Biochemist: The target is a winged helix-turn helix domain-containing protein from Thermaceae.

Target sequence: MGNFRYIELSSEEDERLRAIEQSPHMNKKVRLRSQMVRLSHQRWEMSRIAAYVGCHVRTVGAALKAWTSRKFEGLADRPQKGNRRKLHAEALQFMQDKLAEDRCWNARQLTEAIALELGLQVDEESVRRNLRQLGYTWKRDRYIVAGQPDPQLRQQAEAALETLKRGRSRVGST

Starting minibinder: SDALQRRRPQILKLQDHARRVFRRRIARAGGERRRRLRRLKSAVMAILREQYAEVVRAIRREEAQQ

Computed backbone of the complex, before any changes:
Amino acid sequence: MGNFRYIELSSEEDERLRAIEQSPHMNKKVRLRSQMVRLSHQRWEMSRIAAYVGCHVRTVGAALKAWTSRKFEGLADRPQKGNRRKLHAEALQFMQDKLAEDRCWNARQLTEAIALELGLQVDEESVRRNLRQLGYTWKRDRYIVAGQPDPQLRQQAEAALETLKRGRSRVGST
Amino acid sequence: SDALQRRRPQILKLQDHARRVFRRRIARAGGERRRRLRRLKSAVMAILREQYAEVVRAIRREEAQQ
Repeated sequence: MGNFRYIELSSEEDERLRAIEQSPHMNKKVRLRSQMVRLSHQRWEMSRIAAYVGCHVRTVGAALKAWTSRKFEGLADRPQKGNRRKLHAEALQFMQDKLAEDRCWNARQLTEAIALELGLQVDEESVRRNLRQLGYTWKRDRYIVAGQPDPQLRQQAEAALETLKRGRSRVGST
Repeated sequence: SDALQRRRPQILKLQDHARRVFRRRIARAGGERRRRLRRLKSAVMAILREQYAEVVRAIRREEAQQ
């Protein structure tokens, strides 16, 4: 049978985890767990890793198990049991910030970015659902802002928005 | 600027409010009224996305000039 198994990383995985470890914009727990995974790849036993990073051995074991199961998305915290809540407001803001960048994003890339930068595992379908609710439309290779507004509909929407800003809703009252 | 930083979360709160209001109204509507409300919701959300992206770009321009 053999001894405790260490994490084995491809060259690409090792380089990417090293880059995450060194990137200050990545979530702090994600960076720490990247270090744990890389130390295991360097044949550090879990107890040595735990002592070095200042956590319980159980925490290291959970991180290595999560990496084995889910790779890079496993570096982030899992949501509480029963994914019963809408996507967190921070994640909604993050996605809109990313989509304002001058590059293409797909749902998988956004899901992974949320995991690595915010430290939160989210379901890709939840990302897709929330992007649709925010009005983004998938076109071939990226999310884009949904179509051009009809001028009359735009005017109606502006009026409805002004009503919503005043804390009163006129939507559906007629 | 401080004004831009305040506008950012205000737009997000307004997005939440709009989604809740339209969800209720659409749930109670049927037929043509439901279709009209869905189109109206989409247009409102499009305006809010434009405003949010504009604020984000303005903040980034200020940061780049610093």

Structural biologist: All structures and binding effects here are computed, and would need experiments to confirm them.

Biochemist: Does His17Tyr + Ala46Tyr make a better or a worse binder?

Structural biologist: A better one, by prediction, and it becomes the parent. Binder Tyr17 keeps histidine's contact with target Leu164 and adds Arg168. Where alanine made no lasting contact, Tyr46 lies against target Val145 and the Gly147 to Pro149 loop. Either ring may help by burying more surface.

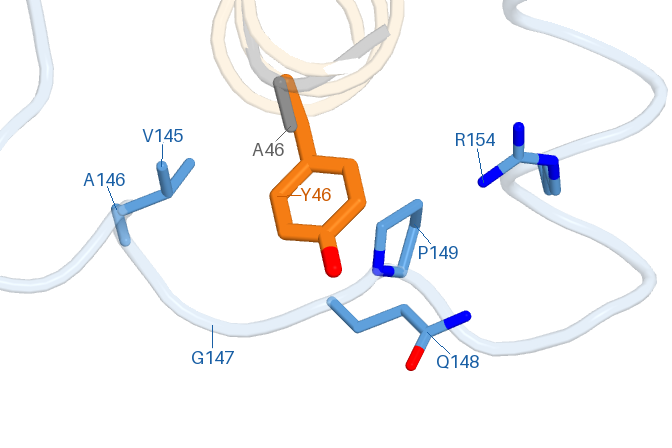
Ala46Tyr near target Val145 to Pro149, with the old side chain gray, the new one orange and target residues blue. Throughout, dashed lines are the polar contacts of just the one model drawn; the description keeps to bonds found in a majority of the models.

Biochemist: Does Ala43Gln + Ile47Val + Tyr52His hold the target as well as the parent?

Structural biologist: About as well, in the predictions, so the parent stays. Binder Gln43 gains hydrogen bonds to the target backbone at Gln148 and Asp150, while the smaller Val47 loses target Ala157 and Glu158. His52 preserves the hydrogen bond to target Asp97. Gains and losses may cancel.

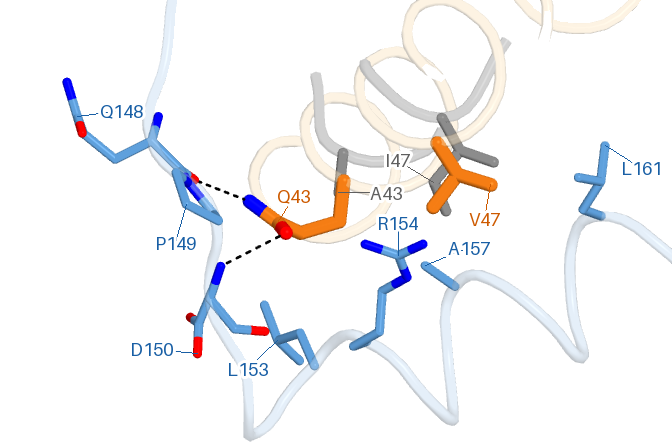
Ala43Gln + Ile47Val near target Gln148, Asp150, Arg154 and Ala157.

Biochemist: How is binding affected by Arg8Asp + Lys13Arg + Phe22Val?

Structural biologist: Predicted binding is far worse, and the binder cannot be placed reliably. Its Arg8 forms a salt bridge with target Asp97, which aspartate would probably repel, though the other edits may contribute.

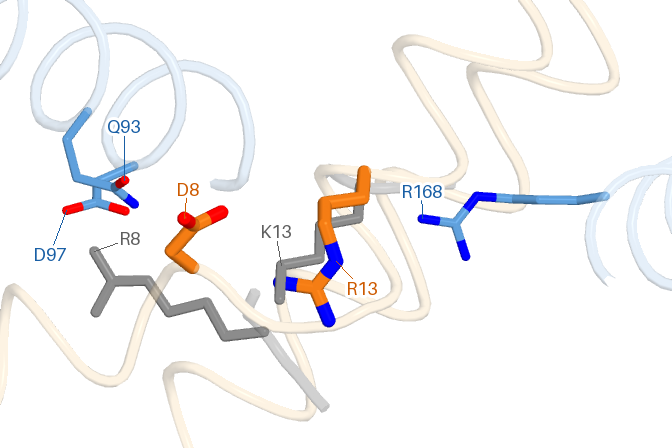
Arg8Asp + Lys13Arg with target Gln93, Asp97 and Arg168.

Biochemist: Is Lys13Glu + Arg49Leu + Arg60Ala expected to increase affinity?

Structural biologist: Yes, an increase is expected, and all three carry forward. Binder Glu13 pairs with target Arg168, replacing a like charge. Leu49 gives up arginine's hydrogen bond to target Leu134, but keeps Gly135, Tyr136 and Val145 and adds Gln96. Ala60 loses a salt bridge to target Glu101, apparently an affordable loss.

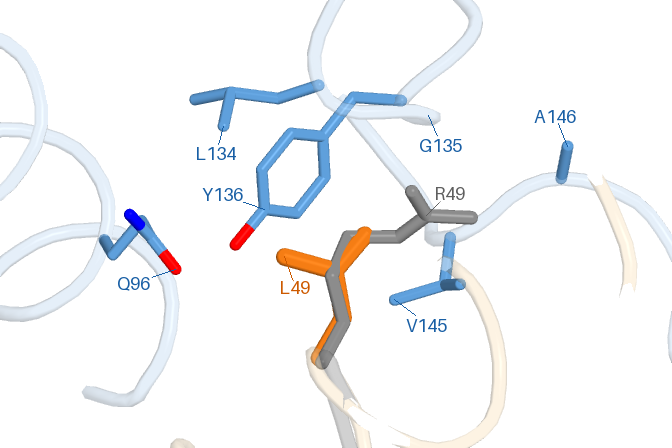
Arg49Leu among target Gln96, Leu134, Gly135, Tyr136 and Val145.

Biochemist: Is the binder better or worse with Glu13Trp + Tyr17Asp + Ala18Ser?

Structural biologist: Much worse, as modelled, with no dependable bound structure. Removing the charge that pairs with target Arg168 and the ring resting on target Leu164 could both matter.

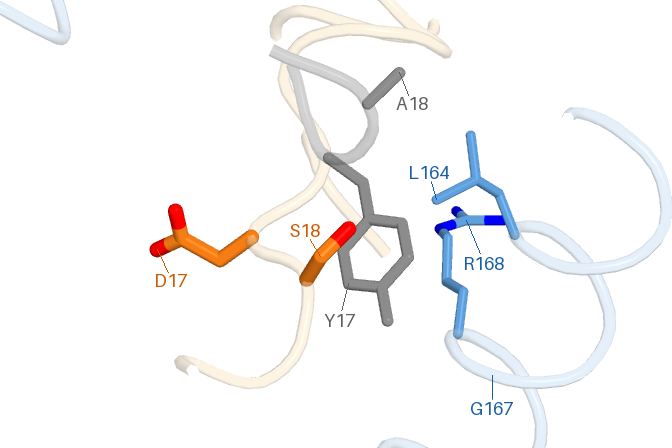
Tyr17Asp + Ala18Ser overlaid on the parent's pose, near target Leu164 and Arg168.

Biochemist: Does Gln15Thr + Arg39Tyr hold on as well as the parent?

Structural biologist: No, it is predicted to hold less well. Binder Gln15 hydrogen-bonds to target Gln96, and threonine seems too short to do so. Position 39 only grazes the target either way.

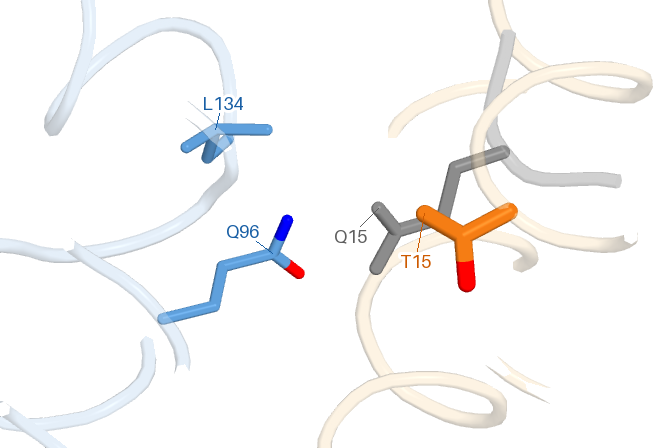
Gln15Thr beside target Gln96 and Leu134.

Biochemist: What does Tyr17Arg + Met45Ile do to binding?

Structural biologist: It greatly improves predicted binding, giving a new parent. Binder Arg17 still lies against target Leu164 and now hydrogen-bonds to its backbone. Position 45 still only brushes target Leu134, but binder Arg19 gains packing and a backbone hydrogen bond there. These bonds may outweigh the loss of Glu13's salt bridge to target Arg168.

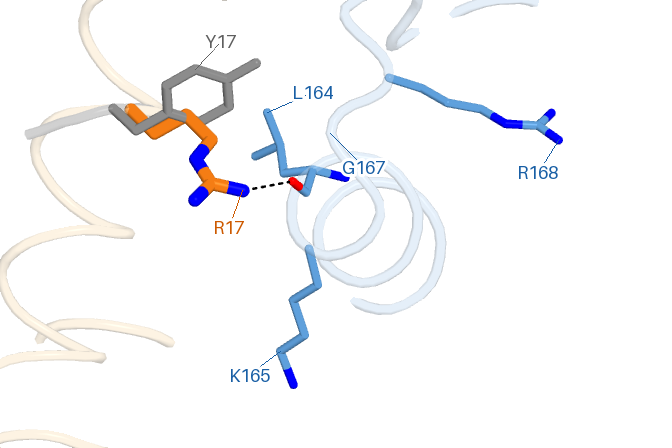
Tyr17Arg beside target Leu164, Lys165 and Arg168.

Biochemist: Should Ala18Phe + Leu40Tyr raise affinity?

Structural biologist: No, a decrease is expected. Binder Phe18 reaches target Leu161, Leu164 and Val171, but binder Val21 loses its contact. Tyr40 leaves leucine's spot on target Ala157 and Ala160 for Leu153, Val171 and Gly172. The rings may be too bulky for the original fit.

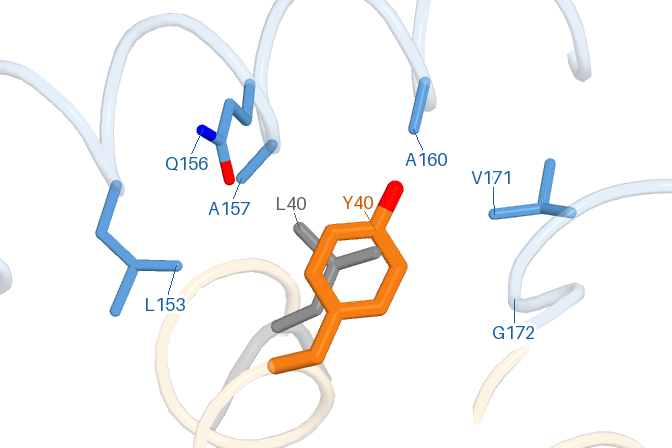
Leu40Tyr near target Leu153, Ala157, Ala160 and Val171.

Biochemist: Would you rate Gln15Phe + Leu49Phe a better or a worse binder?

Structural biologist: Far worse, by prediction. Binder Phe15 cannot make glutamine's hydrogen bond to target Gln96, and Phe49 loses leucine's contacts with target Gln96 and Gly135. Binder Arg19's hydrogen bond also disappears.

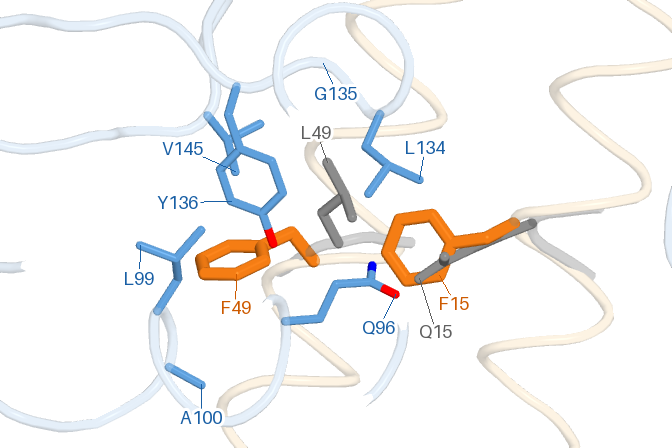
Gln15Phe + Leu49Phe near target Gln96, Gly135, Tyr136 and Val145.

Biochemist: Does Tyr46Gln + Val56Gln keep the parent's grip?

Structural biologist: No, the modelled grip is much weaker. Binder Gln46 retains only target Val145, and Gln56 loses valine's packing against target Ala100. The binder shifts, breaking contacts with target Gln93, Gln96 and Asp97. Either edit could be responsible.

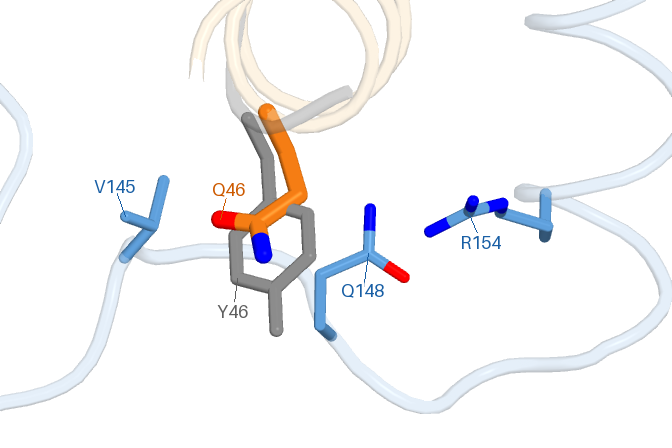
Tyr46Gln near target Val145, Gln148 and Arg154, with the parent overlaid on the new pose.

Biochemist: How does binding respond to Val21Gln + Arg36Glu?

Structural biologist: Hardly at all, in the predictions, so neither is kept. Binder Gln21 rests on target Leu164 as valine does, and position 36 loses only a glancing contact with target Thr174.

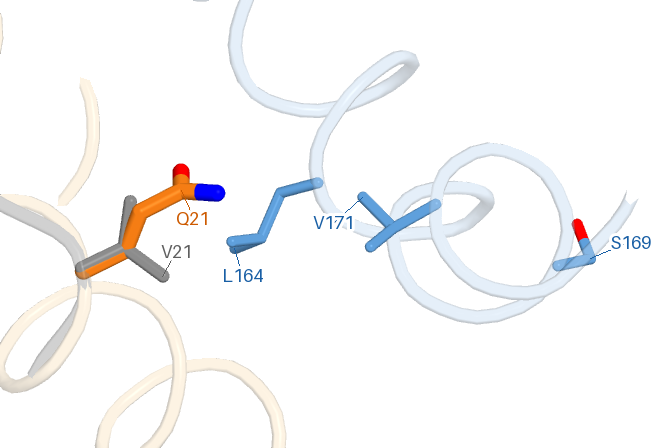
Val21Gln near target Leu164, Ser169 and Val171.

Biochemist: Is higher affinity expected from Val21Met + Arg33His + Ala53Leu?

Structural biologist: No, a large decrease is expected. Binder positions 21 and 53 still meet target Leu164 and Ala100 respectively, and 33 has no stable partner. Binder Arg19 loses its hydrogen bond, but the contacts don't clearly explain so large a drop.

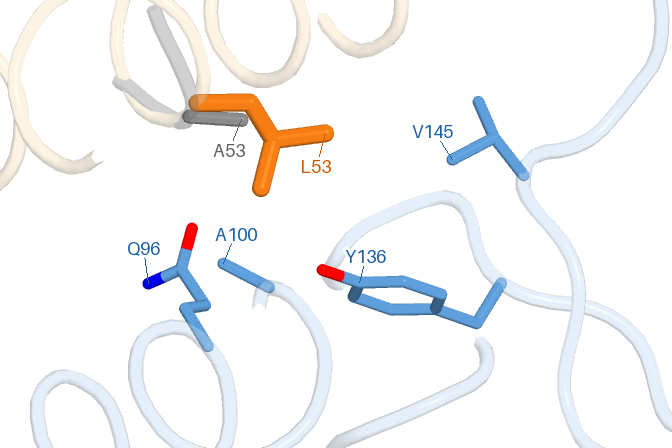
Ala53Leu near target Gln96, Ala100 and Tyr136.

Biochemist: Does Leu12His + Leu40Val improve or worsen the binder?

Structural biologist: It is predicted to be far worse, with no trustworthy placement. The parent's Leu12 sits on target Gln93, and its Leu40 on target Gln156, Ala157 and Ala160. Polar histidine and shorter valine may fill those sites poorly.

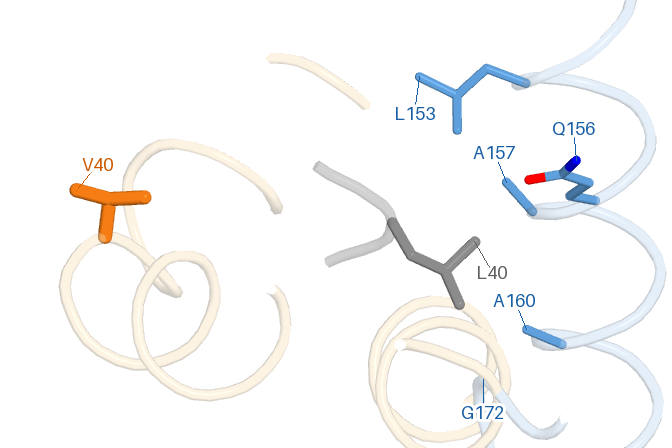
Leu40Val overlaid on the parent's pose, near target Gln156, Ala157 and Ala160.

Biochemist: Does Arg33Glu + Leu49Gln hold the target equally well?

Structural biologist: No, its computed hold is far weaker. Binder Gln49 hydrogen-bonds to the backbone of target Leu134 but loses Gln96 and Gly135. Leucine's nonpolar packing may be worth more, although the charge reversal at binder position 33 could matter without direct contact.

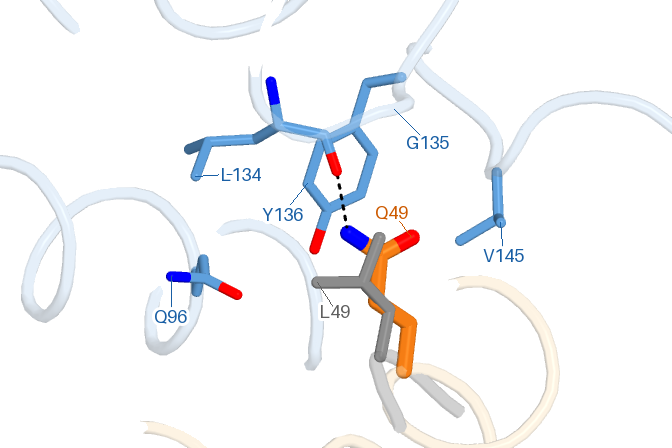
Leu49Gln among target Gln96, Leu134, Gly135 and Tyr136.

Biochemist: How is binding affected by Leu14Glu + Arg25Tyr + Glu50Lys?

Structural biologist: Predicted binding is about the same, and the parent stays. Binder Tyr25 gains packing on target Ser169 and Val171 and a backbone hydrogen bond to the former, perhaps offsetting Glu14's looser contact with target Lys165. Position 50 remains peripheral.

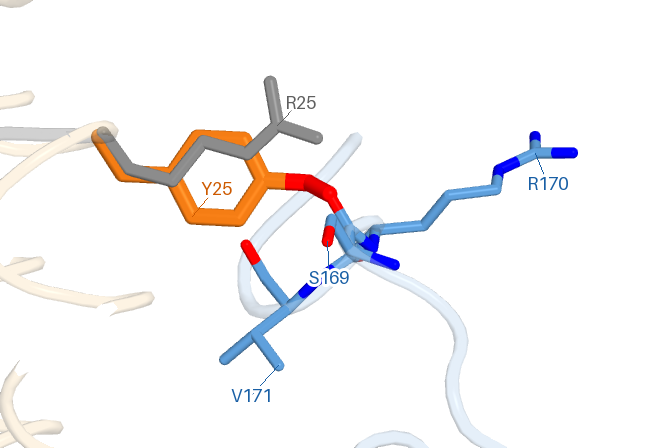
Arg25Tyr beside target Ser169, Arg170 and Val171.

Biochemist: Should affinity rise with Arg36Ile + Arg57Trp?

Structural biologist: No, a steep fall is expected. Binder Arg57 hydrogen-bonds to the backbone of target Ala100, whereas tryptophan finds no lasting contact. That seems the likelier cause, since binder position 36 hardly meets the target and tolerates glutamate in an earlier variant.

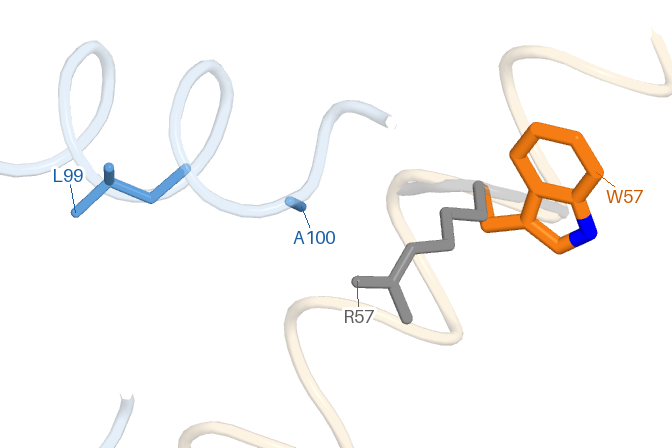
Arg57Trp near target Leu99 and Ala100.

Biochemist: Does Arg25Leu + Tyr46Ala give a better or a worse binder?

Structural biologist: Neither; it is predicted to be comparable, and the parent stays. Binder position 25 still only skims target Val171, while Ala46 gives up tyrosine's packing from target Val145 to Pro149. The contacts don't explain this tolerance, but it suggests the ring is dispensable.

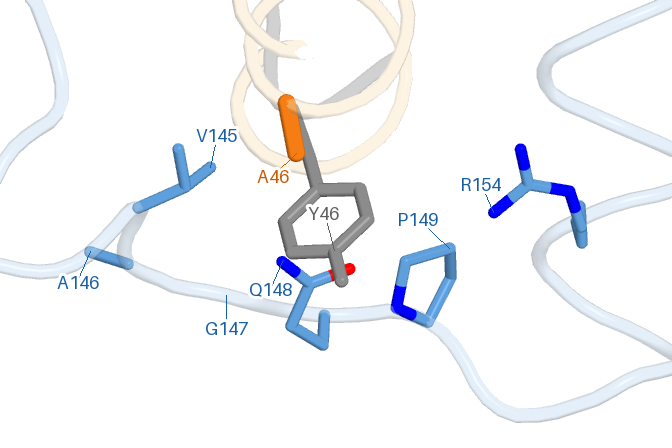
Tyr46Ala near target Val145 to Pro149.

Biochemist: Which design is best overall?

Structural biologist: The current parent, predicted to bind far better than the start. Relative to that sequence, it carries Lys13Glu + His17Arg + Met45Ile + Ala46Tyr + Arg49Leu + Arg60Ala.

Final sequence: SDALQRRRPQILELQDRARRVFRRRIARAGGERRRRLRRLKSAVIYILLEQYAEVVRAIAREEAQQ

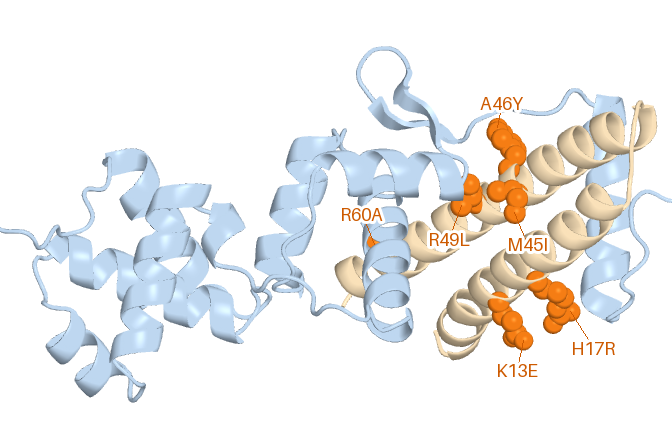
The final complex, with the target pale blue, the binder pale orange and side chains that differ from the start as orange spheres.

Biochemist: What does this target want from a binder?

Structural biologist: The edits come in groups, so individual preferences are inferred. On the binder's first helix, the predictions favor long polar side chains: Arg8 for target Asp97, Gln15 for target Gln96, and Arg17 and Arg19 for the target backbone at Leu164 and Leu134. Binder Leu12 adds packing against target Gln93.

On the second helix, they favor medium-sized aliphatic side chains: Leu40 against target Ala157 and Ala160, Leu49 between target Gln96 and Tyr136, and Val56 on target Ala100, whose backbone accepts a hydrogen bond from binder Arg57. Binder positions 25 and 46 look more forgiving.

They disfavor variants with aspartate at binder position 8 or 17, lost hydrogen bonds at 15 or 57, aromatic rings at 40 or 49, or glutamine at 49 or 56.